Q: The target is a periplasmic heavy metal sensor from Rhodovulum sp., possibly a single domain of it, and the binder is a 66-residue minibinder.

Target sequence: MPGDYGPYSRAMSESDREALRAAYRAEAPRLRENRAAVRQGFRELQDALRADPYDHARVVAVVEAQQTRVQDHAALMRGLMLDRVAAMSPEERAAFADRLERVVRRGPPRERDRDREGQGARP

Starting design: MKKSSSMSKEQKKELIKLLSQNYKEYRNYYDFAKNGLGVDDEEFEKLFRRFFIMFTRVYIRIARSS

The two are predicted to dock like this:
Amino acid sequence: MPGDYGPYSRAMSESDREALRAAYRAEAPRLRENRAAVRQGFRELQDALRADPYDHARVVAVVEAQQTRVQDHAALMRGLMLDRVAAMSPEERAAFADRLERVVRRGPPRERDRDREGQGARP
Amino acid sequence: MKKSSSMSKEQKKELIKLLSQNYKEYRNYYDFAKNGLGVDDEEFEKLFRRFFIMFTRVYIRIARSS
């Protein structure tokens, strides 16, 4: 599946997207901390790969730790999305669900590349 | 001559699989932020590019085998 939350973002209203952008910016220090940890994981991987003799168990452990860091980064992004959904009124959420159903039923746009995604434009 | 100084074929396959999983997952969340939300986050883009560069470098090292 291409991104578990891709259809969710396409079903968002303009105001929802603006709120998500603001929340993303407010989380910048935390996102920066997670990105620094991911960068450190790349250094650890390089060090492990350079070791002689080669220690496969060490390399695997470093890659698995990096997976956790990537998942932590993704969880912050996912949390912002879910927090926005939770902040919707019942009426807004019902409208979101209707748009989401339509987006899922049609699937992603097929590289028509113009601004076909702008506003329910017809192919 | 020294077997322990290089990766076996099975170790190479495992490492490529793990690194590919990491890259694909990070790519999915980068795509969500940039293309789904329209967030222009230069630091996130730099880190995503670093994933690609590092994956490529490790892949080449594995392919050359020593």
């Amino acid at each position: 599946m291409p991104g578990d939350y891709g259809p969710y973002s396409r079903a968002m209203s303009e105001s929802d997207r603006e709120a998500l952008r603001a929340a993303y910016r407010a989380e910048a220090p935390r996102l920066r901390e997670n990105r620094a940890a991911v960068r450190q994981g790349f250094r650890e991987l390089q060090d492990a790969l350079r070791a002689d003799p080669y220690d496969h168990a060490r390399v695997v452990a470093v890659v698995e730790a990096q997976q956790t860091r990537v998942q932590d980064h993704a969880a912050l992004m996912r949390g912002l999305m879910l927090d926005r959904v939770a902040a919707m009124s019942p009426e807004e959420r019902a409208a979101f669900a209707d748009r989401l159903e339509r987006v899922v039923r049609r699937g992603p746009p097929r590289e028509r590349d113009r601004d076909r995604e702008g506003q329910g434009a017809r192919p | 001559m020294k077997k322990s100084s290089s990766m076996s074929k099975e170790q190479k396959k495992e490492l490529i699989k793990l690194l590919s999983q990491n890259y694909k997952e990070y790519r999915n969340y980068y795509d969500f932020a940039k293309n789904g939300l329209g967030v222009d986050d230069e630091e996130f883009e730099k880190l995503f590019r670093r994933f690609f560069i590092m994956f490529t470098r490790v892949y080449i090292r594995i392919a050359r085998s020593s």

How does the design sit?

A: Its two helices lie against a mostly helical surface. The first runs along the target's Val59, Val63 and Val70 toward Met77 and Met81, and the second covers the target's Arg35, Val38, Phe42 and Leu49. All structures and outcomes here come from a computer model, with nothing measured in an experiment.

Q: The first trial is L18R, in the first helix. What happens?

A: It is predicted to be neutral, so the starting design remains the baseline. Leu18 rests on the target's Val60 and Val63, whereas arginine keeps Val63 and forms a salt bridge with Glu64. The new charge pair may offset the lost hydrophobic contact.

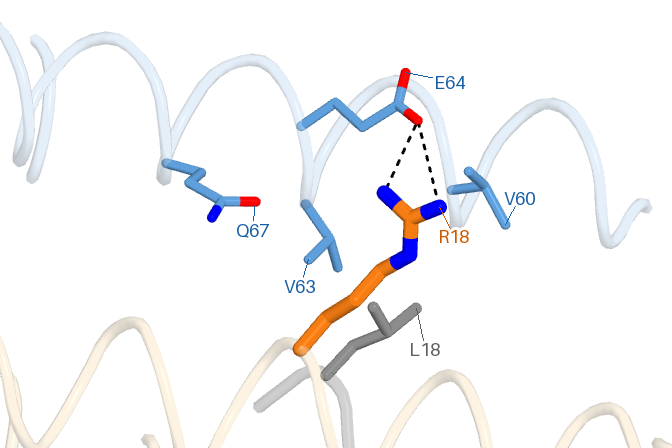
L18R beside the target's Val60, Val63 and Glu64, with the old side chain gray, the new one orange and target residues blue. Only one of the repeated predictions is pictured each time, with dashes for its possible hydrogen bonds; the description keeps to bonds found in a majority of the models.

Q: What about M7I, N22A and G36D together?

A: Computed binding goes down, and the baseline stays. Met7, in the opening loop, lies on the target's Tyr54, while first-helix Asn22 hydrogen-bonds to the backbone of the target's Val63. Alanine cannot make that bond, but the variant has no reliable pose and the cause is not isolated.

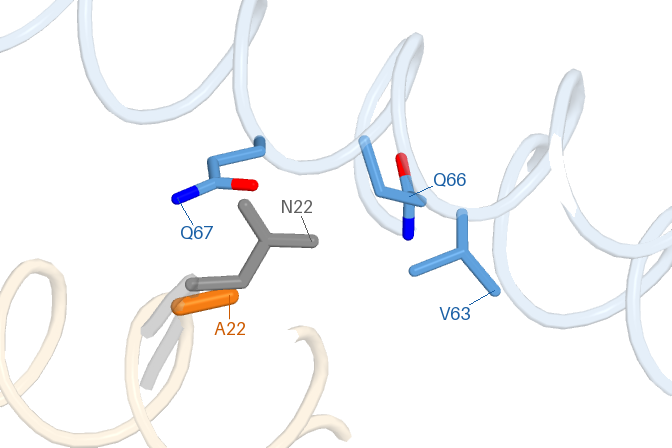
N22A with the target's Val63, Gln66 and Gln67.

Q: And A33D, late in the first helix?

A: The design is far less likely to bind, by the model, and is dropped. Ala33 fits against the target's Tyr24. No dependable pose emerges, but aspartate probably forces a larger, charged group into a snug nonpolar spot.

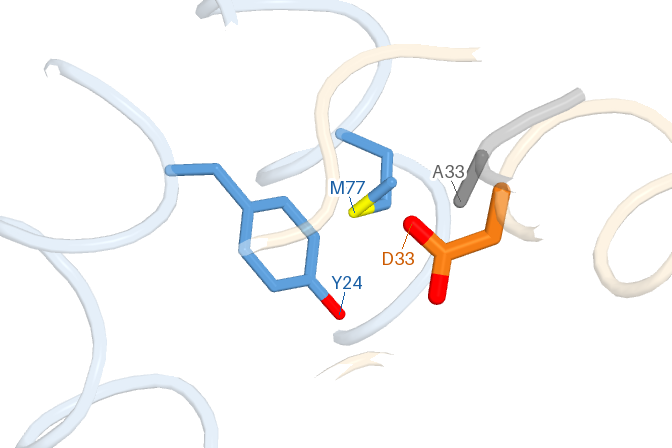
A33D, overlaid on the earlier pose, with the target's Tyr24 and Met77.

Q: How do G36D, R50E and S65R fare?

A: Computed binding holds steady, as does the baseline. Gly36 only grazes the target, while aspartate leans on its Ser9. In the second helix, Glu50 forms a salt bridge with the target's Arg39, and Arg65 in the tail finds no lasting partner. The added contacts bring no net gain.

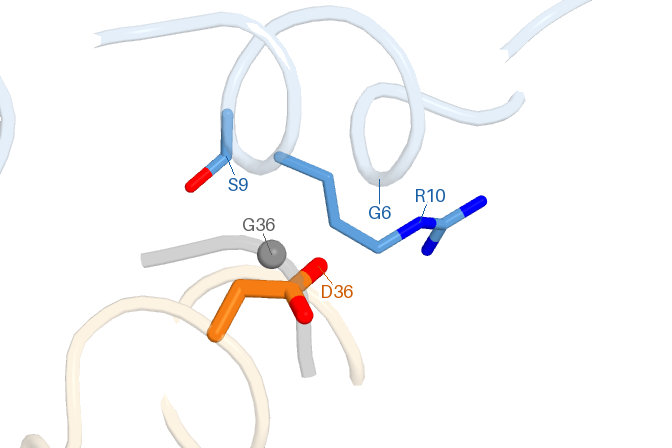
G36D near the target's Gly6, Ser9 and Arg10.

Q: What do L15I, G36D and F44V do?

A: They are predicted to impair binding and are not kept. First-helix Leu15 sits on the target's Val59, and second-helix Phe44 brushes its Tyr24 and Arg35. Isoleucine and valine branch near the backbone and suit helices less well, a possible cause, though the pose is too uncertain to tell.

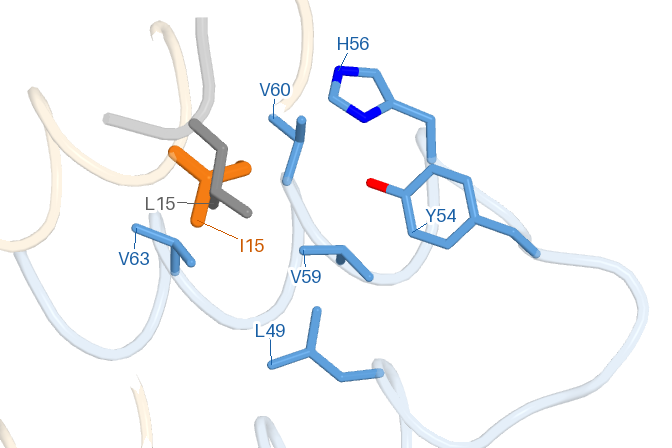
L15I among the target's His56, Val59, Val60 and Val63.

Q: What about Y26W, midway along the first helix?

A: The predicted effect is neutral, leaving the baseline in place. Tyr26 covers the target's Val70, and tryptophan also reaches Val38 and His73. There seems to be room for a larger ring, but no reward.

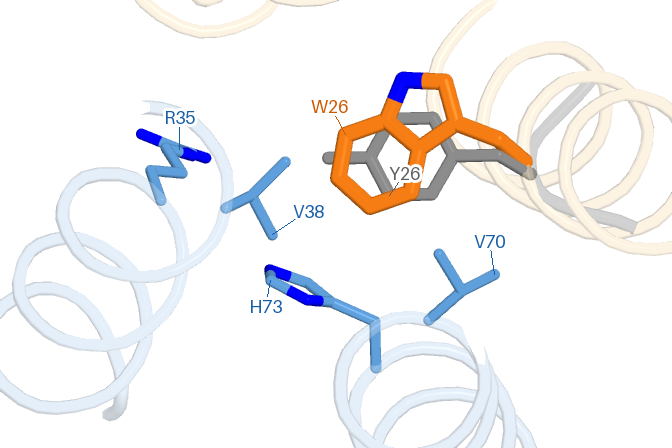
Y26W with the target's Val38, Val70 and His73.

Q: Next come L18R, S20V and R61L.

A: This design is a better predicted binder and becomes the baseline. Arg18 bridges to the target's Glu64, and Val20, like the serine before it, makes no steady contact. In the second helix, Leu61 settles on the target's Gln46 and Leu49, where arginine made only glancing contact. Since L18R alone is neutral, that nonpolar fit is a plausible contributor, though it is not tested separately.

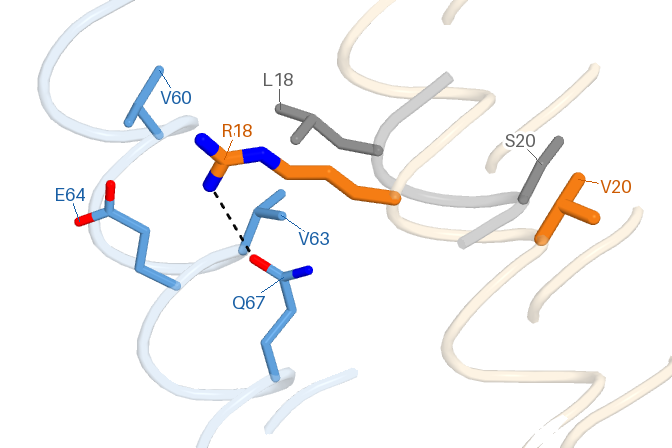
L18R and S20V, with the target's Val63, Glu64 and Gln67.

Q: What follows from Q11D and F51Q?

A: They are predicted to be strongly deleterious and are discarded. First-helix Gln11 lies against the target's His56, and second-helix Phe51 covers its Val38 and Phe42. The model cannot place the variant with confidence. Losing a ring from that hydrophobic patch is a likely cost, but either replacement could matter.

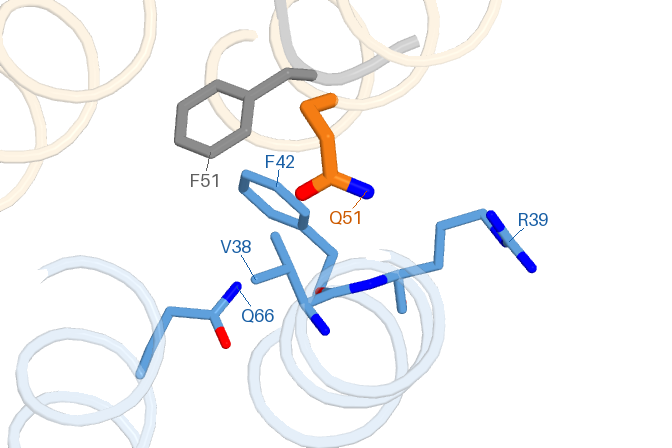
F51Q, overlaid on the earlier pose, with the target's Val38 and Phe42.

Q: And M54D with S65R?

A: Computed binding goes up, and both join the baseline. Asp54 touches the target's Phe42, as methionine did. Ser65 had no stable partner, but Arg65 hydrogen-bonds to the backbone of the target's Leu49 and Ala51 and rests on Tyr54. This may secure the tail, although Arg65 made no such contacts earlier, and neither replacement can take sole credit.

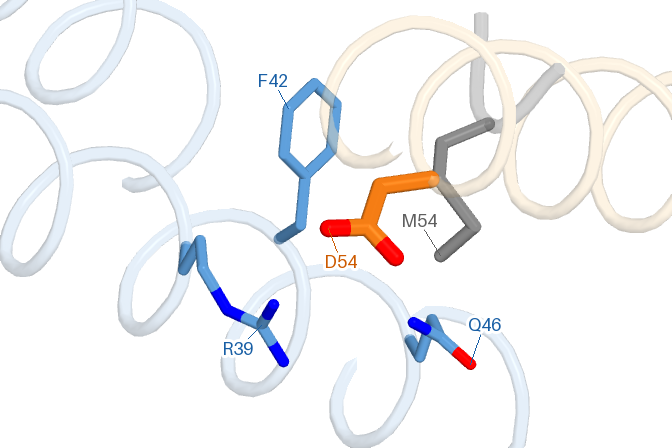
M54D beside the target's Arg39, Phe42 and Gln46.

Q: What does F51E do?

A: It gives a much poorer predicted binder, so Phe51 stays. Glutamate gives up the target's Val38 and Phe42 and lies against Arg39 instead. A nearby positive charge apparently cannot compensate for uncovering the hydrophobic patch.

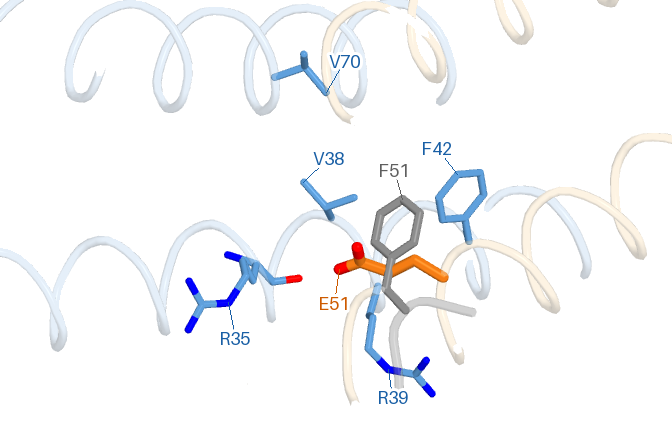
F51E with the target's Val38, Arg39 and Phe42.

Q: How about E25R, in the first helix?

A: Computed binding falls sharply, and the baseline stands. Glu25 lies on the target's Val70. A longer, positive side chain may suit this arginine-rich target badly, but no trustworthy pose shows why.

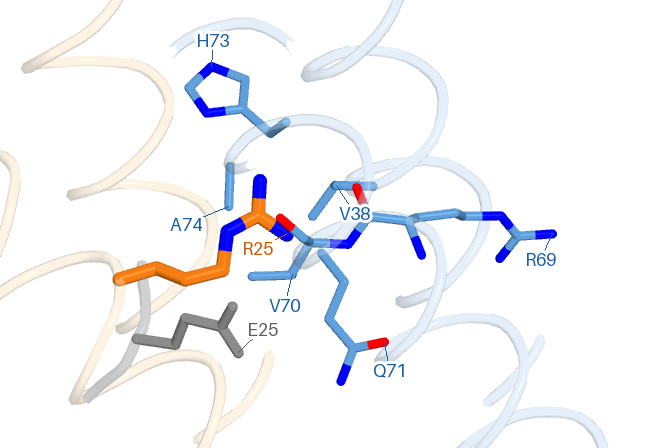
E25R, overlaid on the earlier pose, near the target's Arg69, Val70 and His73.

Q: What about Y29F, F32I and D54S?

A: The variant is less likely to bind, by the model, and is set aside. In the first helix, Phe29 shifts from the target's Ala74 to His73 while keeping Met77. Phe32 touches the target's Tyr5, Ser9, Met77 and Met81, but isoleucine reaches only Tyr5. Ser54 still meets the target's Phe42. The reduced coverage at position 32 is the likeliest cause, though not isolated.

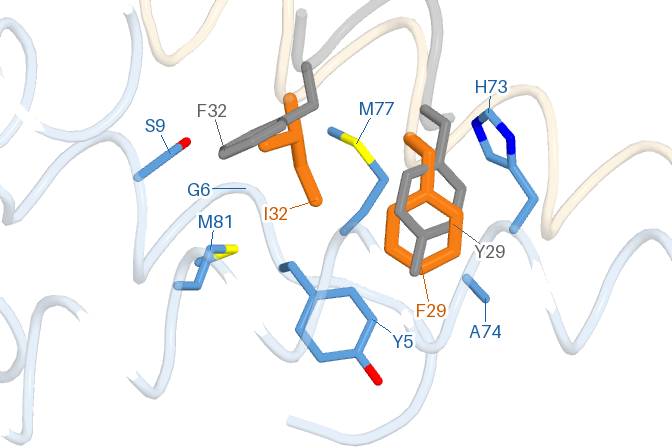
Y29F and F32I with the target's Tyr5, His73, Met77 and Met81.

Q: And Y29L?

A: It is predicted to improve binding and enters the baseline. Tyr29 touches the target's Ala74 and Met77, whereas leucine nestles among Tyr5, His73 and Ala74. A compact nonpolar side chain seems to fit better here. The binder's Glu43 also gains a salt bridge with the target's Arg32.

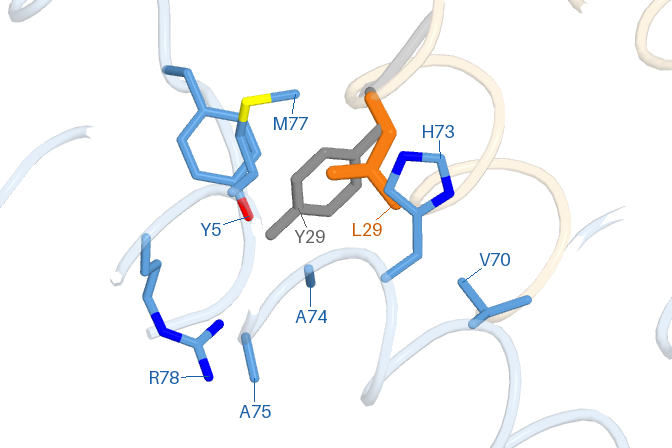
Y29L among the target's Tyr5, His73, Ala74 and Met77.

Q: What happens with S4K and F51E?

A: The pair is predicted to be deleterious and is not carried forward. In the opening loop, Ser4 skims the target's Tyr54, and lysine makes no steady contact. Glu51 again loses the phenylalanine's hold on the target's Val38 and Phe42, which probably accounts for the decline.

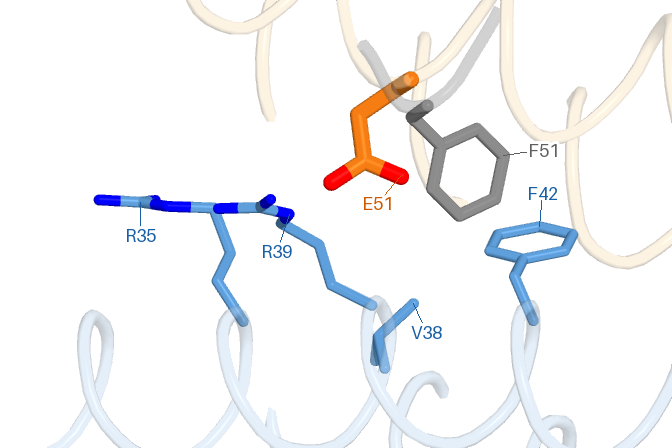
F51E with the target's Arg35, Val38, Arg39 and Phe42.

Q: How does F44Y fare?

A: Computed binding is essentially unchanged, and the baseline keeps Phe44, which touches the target's Arg35 and His73. Tyrosine retains Arg35, loses His73 and hydrogen-bonds to the target's Tyr24, apparently an even exchange.

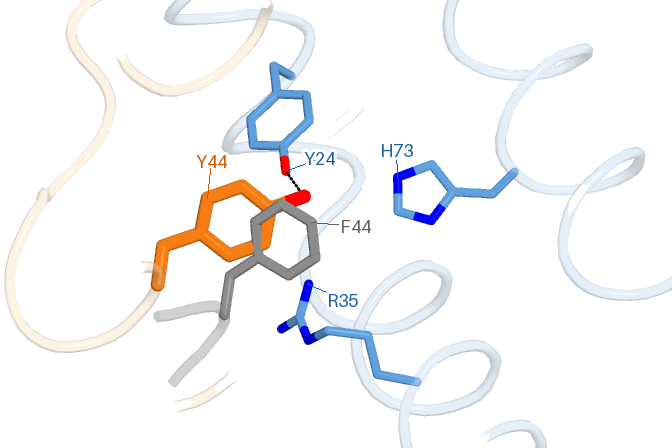
F44Y with the target's Tyr24, Arg35 and His73.

Q: What about E25D, D31V and V58K?

A: They are predicted to impair binding severely and are dropped. In the baseline, Glu25 hydrogen-bonds to the target's Tyr5, first-helix Asp31 pairs with its Arg112, and second-helix Val58 sits on its Phe42 and Leu45. The replacements respectively shorten a side chain, remove a charge and put a charge on a hydrophobic surface. With no reliable pose, any could be responsible.

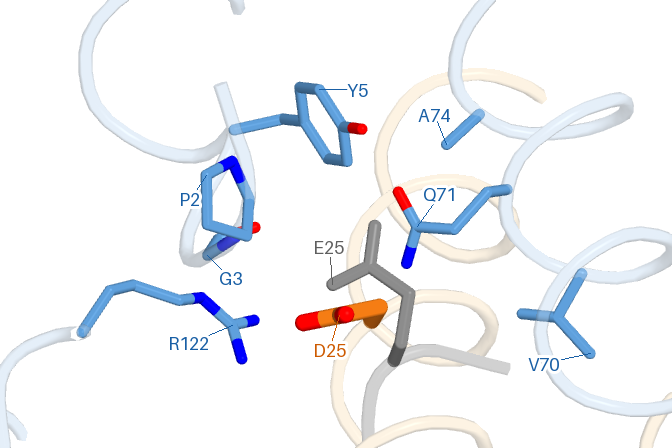
E25D, overlaid on the earlier pose, near the target's Tyr5 and Val70.

Q: And Y26Q with G36D?

A: This is a far poorer predicted binder, so the baseline holds. Tyr26 lies on the target's Arg35 and Val70, while Gly36 hardly reaches the target. The variant's placement is uncertain, but tryptophan at 26 and aspartate at 36 each appear in neutral trials, which points tentatively to the lost ring.

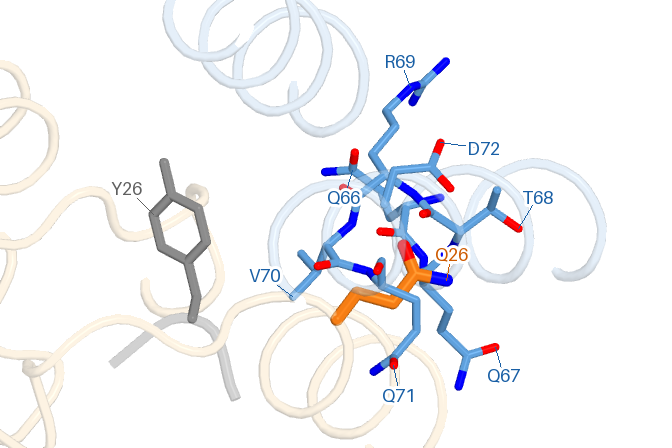
Y26Q, overlaid on the earlier pose, near the target's Gln66, Gln67 and Val70.

Q: What do M7I and N28G do?

A: They are predicted to be neutral and are not adopted. Isoleucine rests on the target's Tyr54 as methionine does, and first-helix position 28 only grazes the target's Gly3 region either way. The interface changes little.

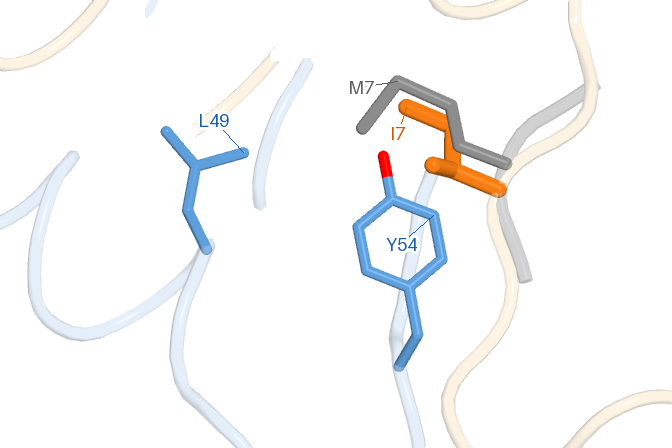
M7I beside the target's Leu49 and Tyr54.

Q: How about R18E and V39R?

A: Computed binding drops steeply, and neither is kept. Arg18 pairs with the target's Glu64, and Val39, in the loop between the helices, lies on the target's Arg21 and Tyr24. Both replacements would bring like charges together, a plausible cause, though no confident structure confirms it.

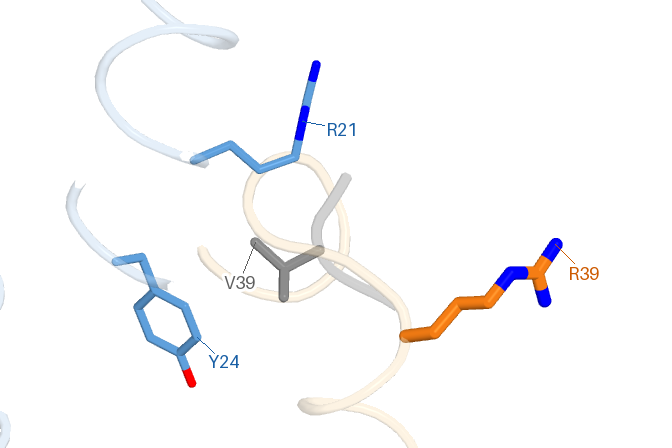
V39R, overlaid on the earlier pose, with the target's Arg21 and Tyr24.

Q: Which design comes out best?

A: The baseline carrying L18R, S20V, Y29L, M54D, R61L and S65R. It is a far better predicted binder than the start, with a confidently modelled interface.

Final design: MKKSSSMSKEQKKELIKRLVQNYKEYRNLYDFAKNGLGVDDEEFEKLFRRFFIDFTRVYILIARRS

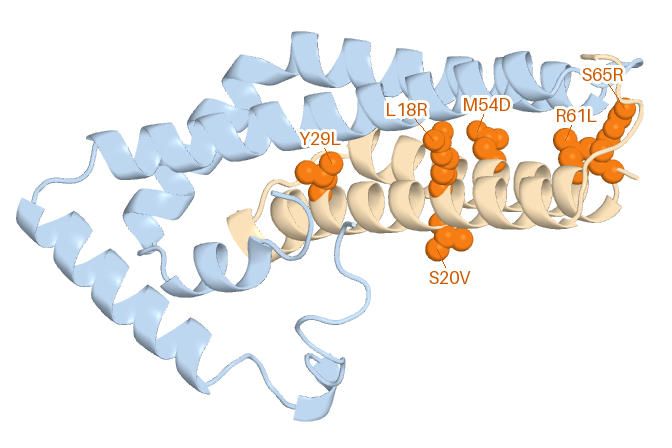
The final complex, with the target pale blue, the binder pale orange and side chains that differ from the start as orange spheres.

Q: What does this target want from a binder?

A: The predictions favor nonpolar coverage along both helices. Single replacements support Phe51 over the target's Val38 and Phe42, a small Ala33 against its Tyr24, Leu29 beside its His73 and Ala74, and glutamate over arginine at position 25. Combined trials suggest, less firmly, an aromatic ring at 26, Phe32 against the target's Met77 and Met81, and hydrophobic side chains at 58 and 61.

Around that core, the favored design pairs Arg18 with the target's Glu64, sets Asp31, Asp41 and Glu43 opposite target arginines, and uses Arg65 to reach the target's backbone. The predictions argue against polar or charged side chains on the hydrophobic patches and probably against like charges facing each other, and they do not always reward an extra salt bridge or hydrogen bond.